# Antibody Fv variants against an archaeal zinc-containing ferredoxin

The target is a zinc-containing ferredoxin from Archaea: MGIDPDFAKKRQKVGTHAGHDVWGPVEPPTKLGIHGTRVAVDFDICIADGACIEVCPVSVYEWLETPGHPTSNKKADPVRENDCICCLACETACPVQAIKVSPP

The starting Fv, numbered sequentially along each chain: VH: EVQLVQSGAEVKKPGASVKVSCKASGYDFTTRQIHWVRQAPGQGLEWIGGIVTIVGMGVYRRKFQGRVTMTADTSTSTVYMELSSLRSEDTAVYYCARRHYFRGLAVWGQGTLVTVSS VL: DVQVTQSPSSLSASVGDRVTITCRSSQSLLRESGYQYLSWYLHKPGKAPQLLIYEASKRASGVPDRFSGSGSGTDFTLTISSLQPEDFATYYCMQHLYLPYTFGQGTKVEIK

Structure prediction before any mutation:
Amino acid sequence: MGIDPDFAKKRQKVGTHAGHDVWGPVEPPTKLGIHGTRVAVDFDICIADGACIEVCPVSVYEWLETPGHPTSNKKADPVRENDCICCLACETACPVQAIKVSPP
Amino acid sequence: EVQLVQSGAEVKKPGASVKVSCKASGYDFTTRQIHWVRQAPGQGLEWIGGIVTIVGMGVYRRKFQGRVTMTADTSTSTVYMELSSLRSEDTAVYYCARRHYFRGLAVWGQGTLVTVSS
Amino acid sequence: DVQVTQSPSSLSASVGDRVTITCRSSQSLLRESGYQYLSWYLHKPGKAPQLLIYEASKRASGVPDRFSGSGSGTDFTLTISSLQPEDFATYYCMQHLYLPYTFGQGTKVEIK
Repeated sequence: MGIDPDFAKKRQKVGTHAGHDVWGPVEPPTKLGIHGTRVAVDFDICIADGACIEVCPVSVYEWLETPGHPTSNKKADPVRENDCICCLACETACPVQAIKVSPP
Repeated sequence: EVQLVQSGAEVKKPGASVKVSCKASGYDFTTRQIHWVRQAPGQGLEWIGGIVTIVGMGVYRRKFQGRVTMTADTSTSTVYMELSSLRSEDTAVYYCARRHYFRGLAVWGQGTLVTVSS
Repeated sequence: DVQVTQSPSSLSASVGDRVTITCRSSQSLLRESGYQYLSWYLHKPGKAPQLLIYEASKRASGVPDRFSGSGSGTDFTLTISSLQPEDFATYYCMQHLYLPYTFGQGTKVEIK
């Protein structure tokens, strides 16, 4: 359960948002895909817990409104994934394991 | 009633090390970062570094890199800041503070005076 | 490093005066979400710093409404609408979007 760590081998890039890739499938509002590559959040797993935002010292994440999504109406969007220092705090803190951090 | 309680004042000689503790209570220790700020006599507030407690990773201001180490003990909910190769300019009150992602440094310890003198 | 510059470095004022302190950041602290990573602190000798204002304009819990914050992006202002005896202190702005976190130089507010 949780984000597939091999998502980049299995999914297609279907778009971009805020400078990061979006990995499909995407069928709004109920399937939103995986956002980010270096810091990837599975929007279809994310429950808007917010622990990832609280533990990040470099503010990688911001809230994105996702009305109509079954797990939550907002997601932790990795808008500054390129500033990540690879501390892995967000992976550890996420209660639903929606996040994968990949070293450069 | 979130509280940060620091260890007591220290007097050190140049070249020594000091280790200041900061015990946290009233919240889940791993859900926030702890940061350290100092104020030397007649000076403003200076950020030293912080520790991401859930993973035990320290991040430091460049001028302290190599002289400072921050560690966390989750079993006692305590953060430690160790500053080595002390100089007279390191004489300051050292504060620990808990970061909130919107508020910044919302909760502060009482401060620890470290005096470096011959 | 993001530089944060306060003005003035000190001021003298009387009880009841309106006080204005400015803070300028070398980088924008405003994110796409609308969040601003600028906070204001009050510091008295022998006491820990106290958070006054966060997100540039929001008062922390228990902070009197005579304290207000304004500004956006790079230019920020702390205003004390009617100075009280307990407000004589040093005030700091701080940015916490970028490492290292950086404080302004401080503004000492003294009794005239």

All structures and effects on binding described here are computed predictions, not measurements.

## 1. Heavy-chain R32S and light-chain Y98W

Predicted affinity following heavy-chain R32S and light-chain Y98W turns out about unchanged, so the starting Fv remains the reference. Serine gives up a salt bridge with target E54, and tryptophan only grazes target R80, where tyrosine packed. Neither old contact appears essential, although new packing elsewhere may compensate.

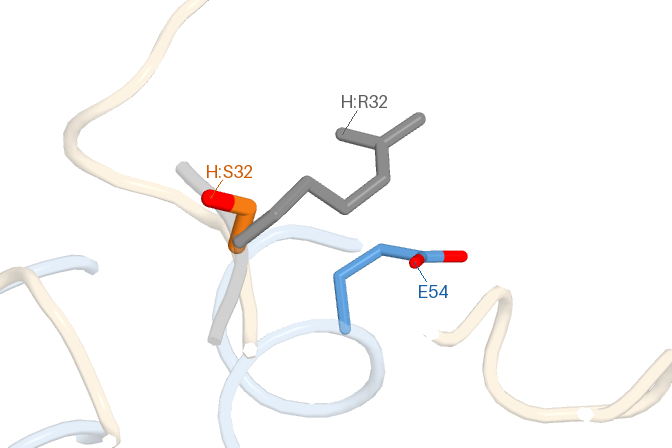
Heavy-chain R32S beside target E54, with the old side chain gray, the new one orange and the target blue. In every panel, a dashed line is a polar contact in that particular model; the text goes by what most predictions agree on, which may be fewer bonds.

## 2. Light-chain S33Y

Light-chain S33Y leaves the predicted hold on the target far tighter, and this mutant becomes the reference. Serine contacts only target E62. Tyrosine keeps that packing and backbone hydrogen bond, lies against target W63, L64, D77 and V79, and hydrogen-bonds to H17 and D77. A ring tipped with a hydroxyl seems well matched to this partly hydrophobic, partly polar patch.

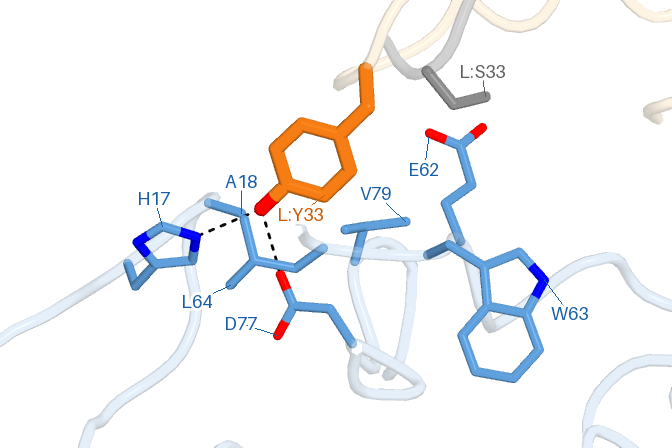
Light-chain S33Y among target H17, E62, W63, L64, D77 and V79.

## 3. Light-chain Y33W

If light-chain Y33W is applied, binding is predicted to drop sharply, so tyrosine stays. Tryptophan rests against target H17, E62 and L64 but loses the hydrogen bonds and the packing with W63, D77 and V79. Aromatic bulk alone is apparently insufficient without tyrosine's shape and hydroxyl.

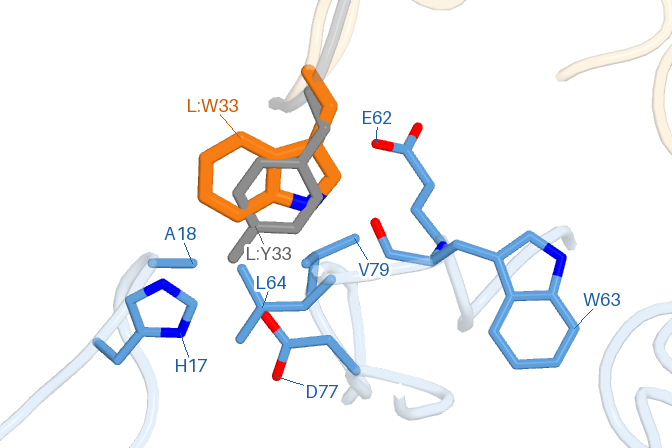
Light-chain Y33W among target H17, E62, W63, L64, D77 and V79.

## 4. Light-chain L99V

As for light-chain L99V, the Fv is predicted to bind about as well as before, and the reference stands. Leucine packs against target V58, while the shorter valine only brushes P57 and V58, suggesting that this hydrophobic contact contributes little.

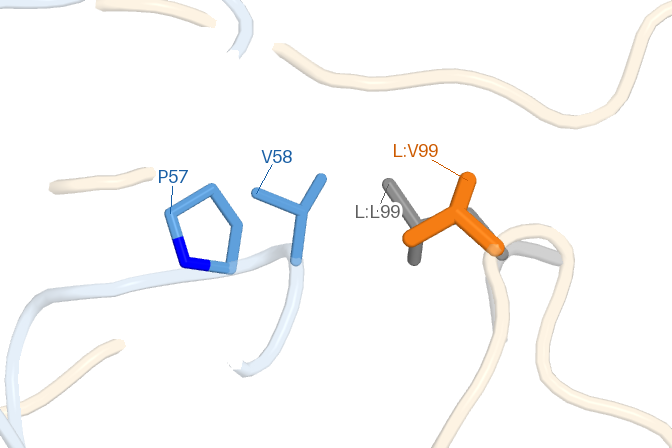
Light-chain L99V near target P57 and V58.

## 5. Heavy-chain H100S

Computed affinity following heavy-chain H100S is essentially unchanged, and histidine is retained. Both residues make only glancing contact with target E54, so there is probably little to lose.

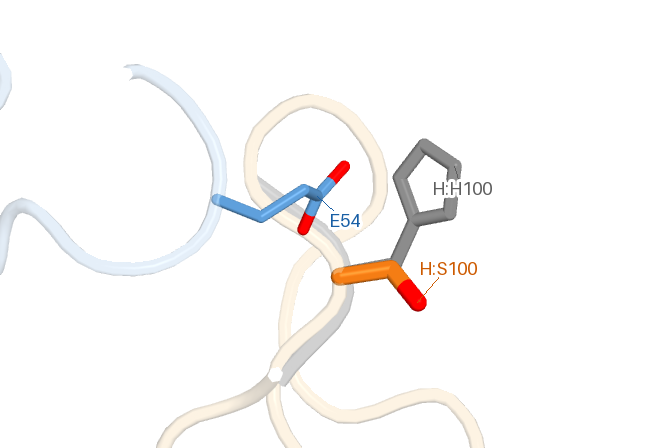
Heavy-chain H100S near target E54.

## 6. Heavy-chain Y101A

Heavy-chain Y101A leaves the modelled grip tighter and is carried forward. Alanine keeps the packing with target I53 and E54 and the backbone hydrogen bond to E54. It sheds tyrosine's packing with target S59 and Y61 and its bonds to the S59–Y61 backbone, while light-chain Y37 settles against S59. These contacts do not readily explain the gain; the ring may have fitted only with strain.

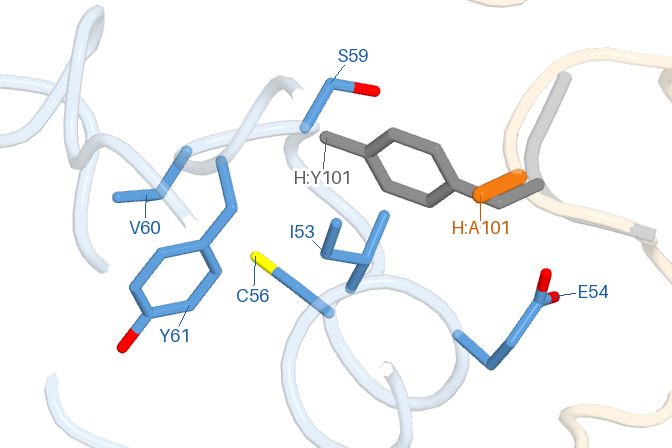
Heavy-chain Y101A with target I53, E54, S59, V60 and Y61.

## 7. Heavy-chain R99W

With heavy-chain R99W applied, binding is expected to stay flat, and the reference keeps arginine. Hydrogen bonds to target S59 and the C56 backbone give way to packing against E54, perhaps a roughly even trade.

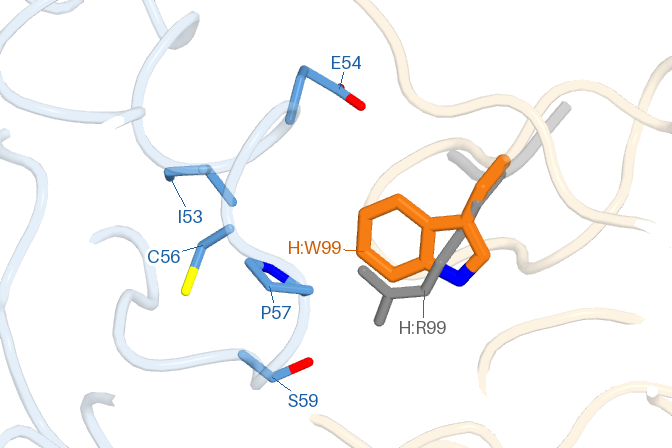
Heavy-chain R99W with target E54, C56 and S59.

## 8. Heavy-chain A101R

As for heavy-chain A101R, the Fv ends up with worse predicted binding, so alanine stays. Arginine adds nothing to alanine's contacts with target I53 and E54. Meanwhile, heavy-chain F102 loses its packing with target I53 and W63, and heavy-chain V52 with target V55. The long, charged side chain may disturb how the surrounding loops sit.

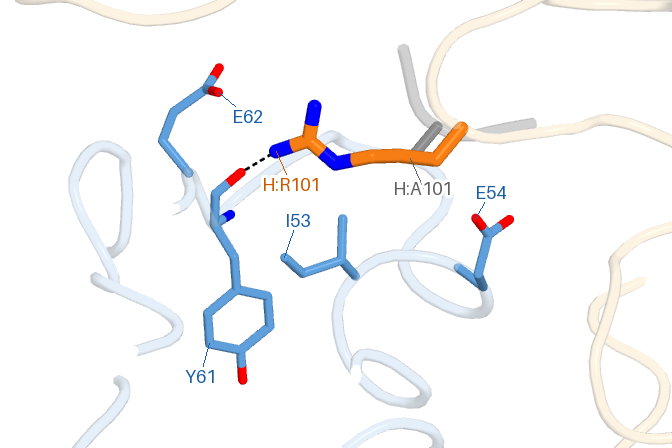
Heavy-chain A101R with target I53, E54, Y61 and E62.

## 9. Heavy-chain V55G and light-chain R31W

Predicted affinity following heavy-chain V55G and light-chain R31W comes out about the same, and neither is kept. Glycine forfeits valine's contact with target A89. Tryptophan removes a positive charge near target R80, packs against V79 and R80 instead of E62 and R80, and hydrogen-bonds to the V79 backbone. A loss and a gain could be cancelling, but this mutant cannot separate them.

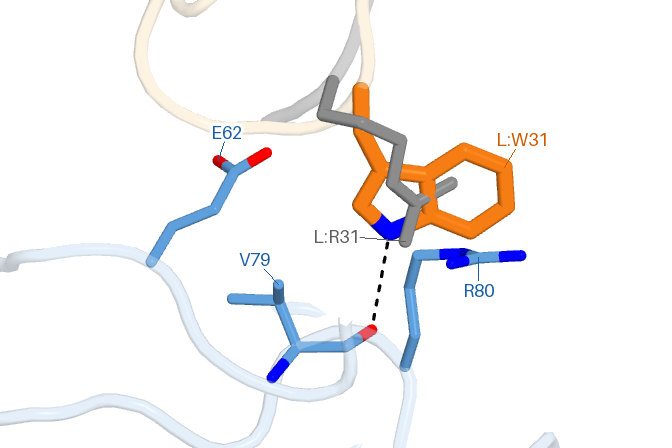
Light-chain R31W with target E62, V79 and R80.

## 10. Heavy-chain V55I

Heavy-chain V55I makes the computed hold firmer and joins the reference. Valine packs against target A89 alone, whereas isoleucine also reaches C87. Its extra carbon probably covers this nonpolar patch more fully, although contacts also shift elsewhere.

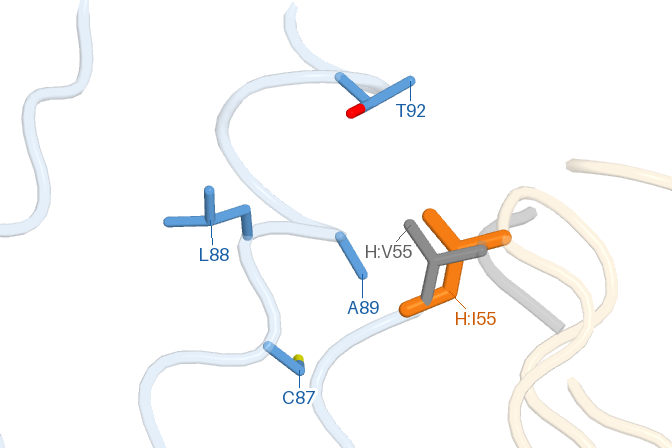
Heavy-chain V55I with target C87, L88, A89 and T92.

## 11. Heavy-chain R32Y and light-chain R31G

If heavy-chain R32Y and light-chain R31G are applied together, predicted binding goes up, and both are carried forward. Tyrosine still packs against target E54, without the salt bridge. Glycine makes little contact but removes the like charge beside target R80. Nearby, light-chain E32 gains a backbone hydrogen bond to target E62, and light-chain Y37 bonds to R80. Less repulsion and a resettled loop are plausible causes, but neither change is tested alone.

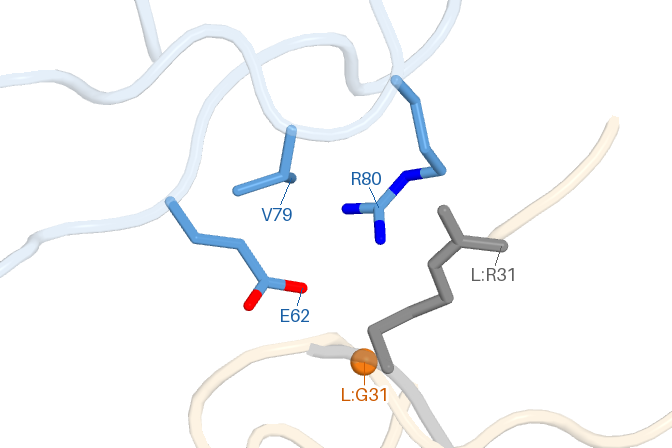
Light-chain R31G with target E62, V79 and R80.

## 12. Heavy-chain Q33I

As for heavy-chain Q33I, modelled binding ends up about level with the reference, and glutamine remains. Its hydrogen bonds to the backbone of target E54, V55 and C56 are exchanged for isoleucine's packing against V55 and P57. This stretch seems to accept either a polar or a nonpolar partner.

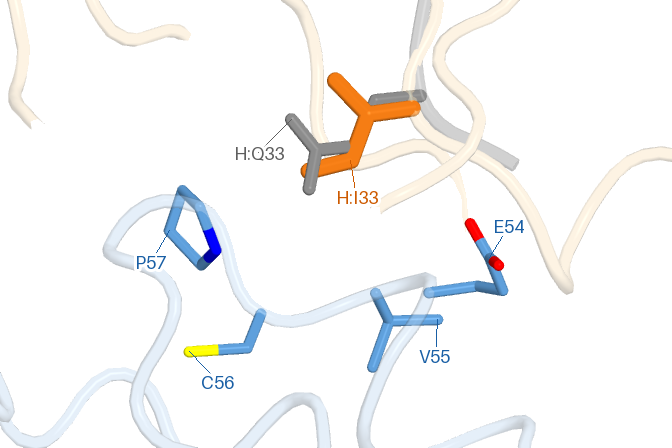
Heavy-chain Q33I with target E54, V55, C56 and P57.

## 13. Heavy-chain R99K

Computed affinity after heavy-chain R99K turns out much the same, and the change is not kept. Lysine preserves the charge but loses arginine's hydrogen bonds to the backbone of target E54 and C56, hardly reaching E54. Together with mutant 7, this suggests that arginine's bonds are dispensable.

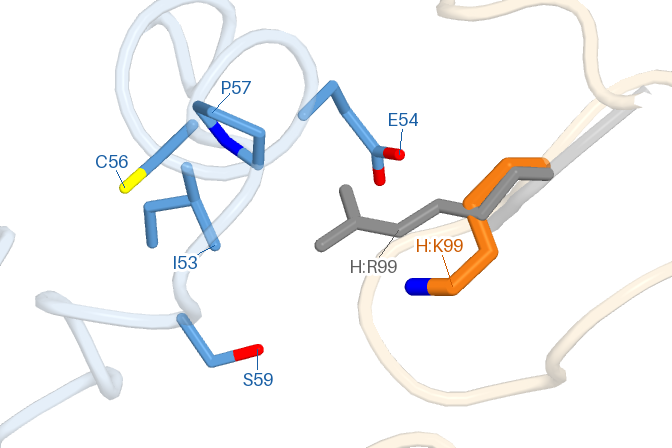
Heavy-chain R99K with target E54, C56 and S59.

## 14. Light-chain Y35L

Light-chain Y35L leaves the predicted hold about as it was, so the reference stands. Tyrosine lies against target E62, while leucine finds no lasting contact. Light-chain Y37 takes up packing with E62, which may soften the loss.

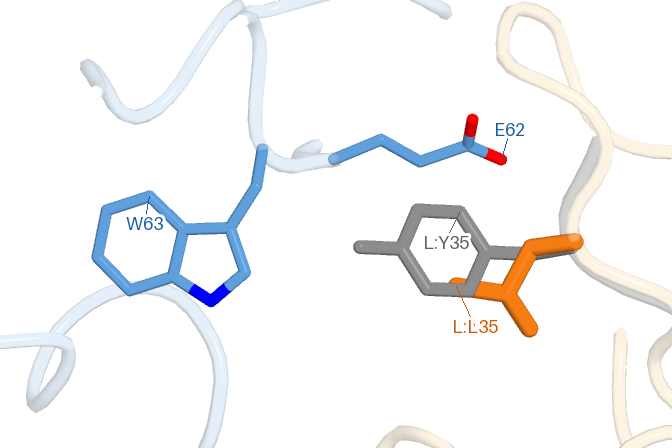
Light-chain Y35L near target E62 and W63.

## 15. Heavy-chain Q33W and light-chain L97Y

If heavy-chain Q33W and light-chain L97Y are applied, binding is expected to go down, and neither is adopted. Tryptophan packs against target V55 and P57 but keeps only the V55 bond from glutamine's set. Tyrosine retains leucine's packing with target R80, adds a backbone hydrogen bond to it, and reaches S59. However, heavy-chain V52 and I54 lose contact with target P57 and V55, respectively. Added bulk may displace these neighbours, though either change could be responsible.

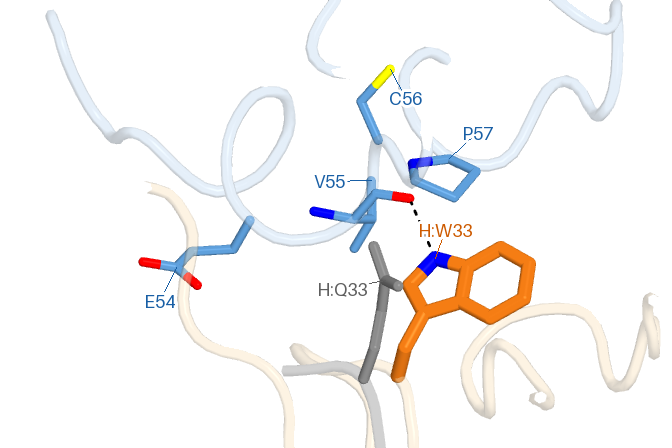
Heavy-chain Q33W with target E54, V55, C56 and P57.

## What the predictions favor

The best design is mutant 11, with far stronger predicted binding than the start. It carries heavy-chain R32Y, V55I and Y101A and light-chain R31G and S33Y.

Its sequence: VH: EVQLVQSGAEVKKPGASVKVSCKASGYDFTTYQIHWVRQAPGQGLEWIGGIVTIIGMGVYRRKFQGRVTMTADTSTSTVYMELSSLRSEDTAVYYCARRHAFRGLAVWGQGTLVTVSS VL: DVQVTQSPSSLSASVGDRVTITCRSSQSLLGEYGYQYLSWYLHKPGKAPQLLIYEASKRASGVPDRFSGSGSGTDFTLTISSLQPEDFATYYCMQHLYLPYTFGQGTKVEIK

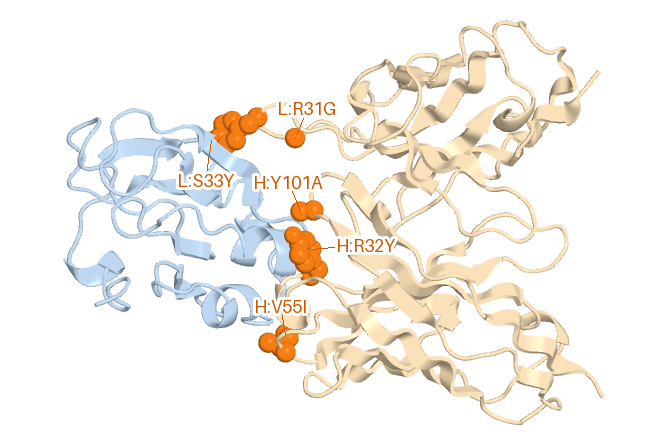
The final complex, with the target pale blue, the Fv pale orange and side chains that differ from the start as orange spheres.

Above all, the predictions favor tyrosine at light-chain 33, packed against target E62–L64 and V79 and hydrogen-bonded to H17 and D77. They also favor isoleucine at heavy-chain 55, covering target C87 and A89, and a small residue, alanine, at heavy-chain 101, beside target I53 and E54. Tyrosine at heavy-chain 32 and glycine at light-chain 31 are favored as a pair.

Heavy-chain 99 and 100 and light-chain 35 and 99 tolerate the replacements tried, and heavy-chain 33 accepts glutamine or isoleucine. The predictions argue against tryptophan at light-chain 33, arginine or tyrosine at heavy-chain 101, and the bulky combination of heavy-chain W33 with light-chain Y97.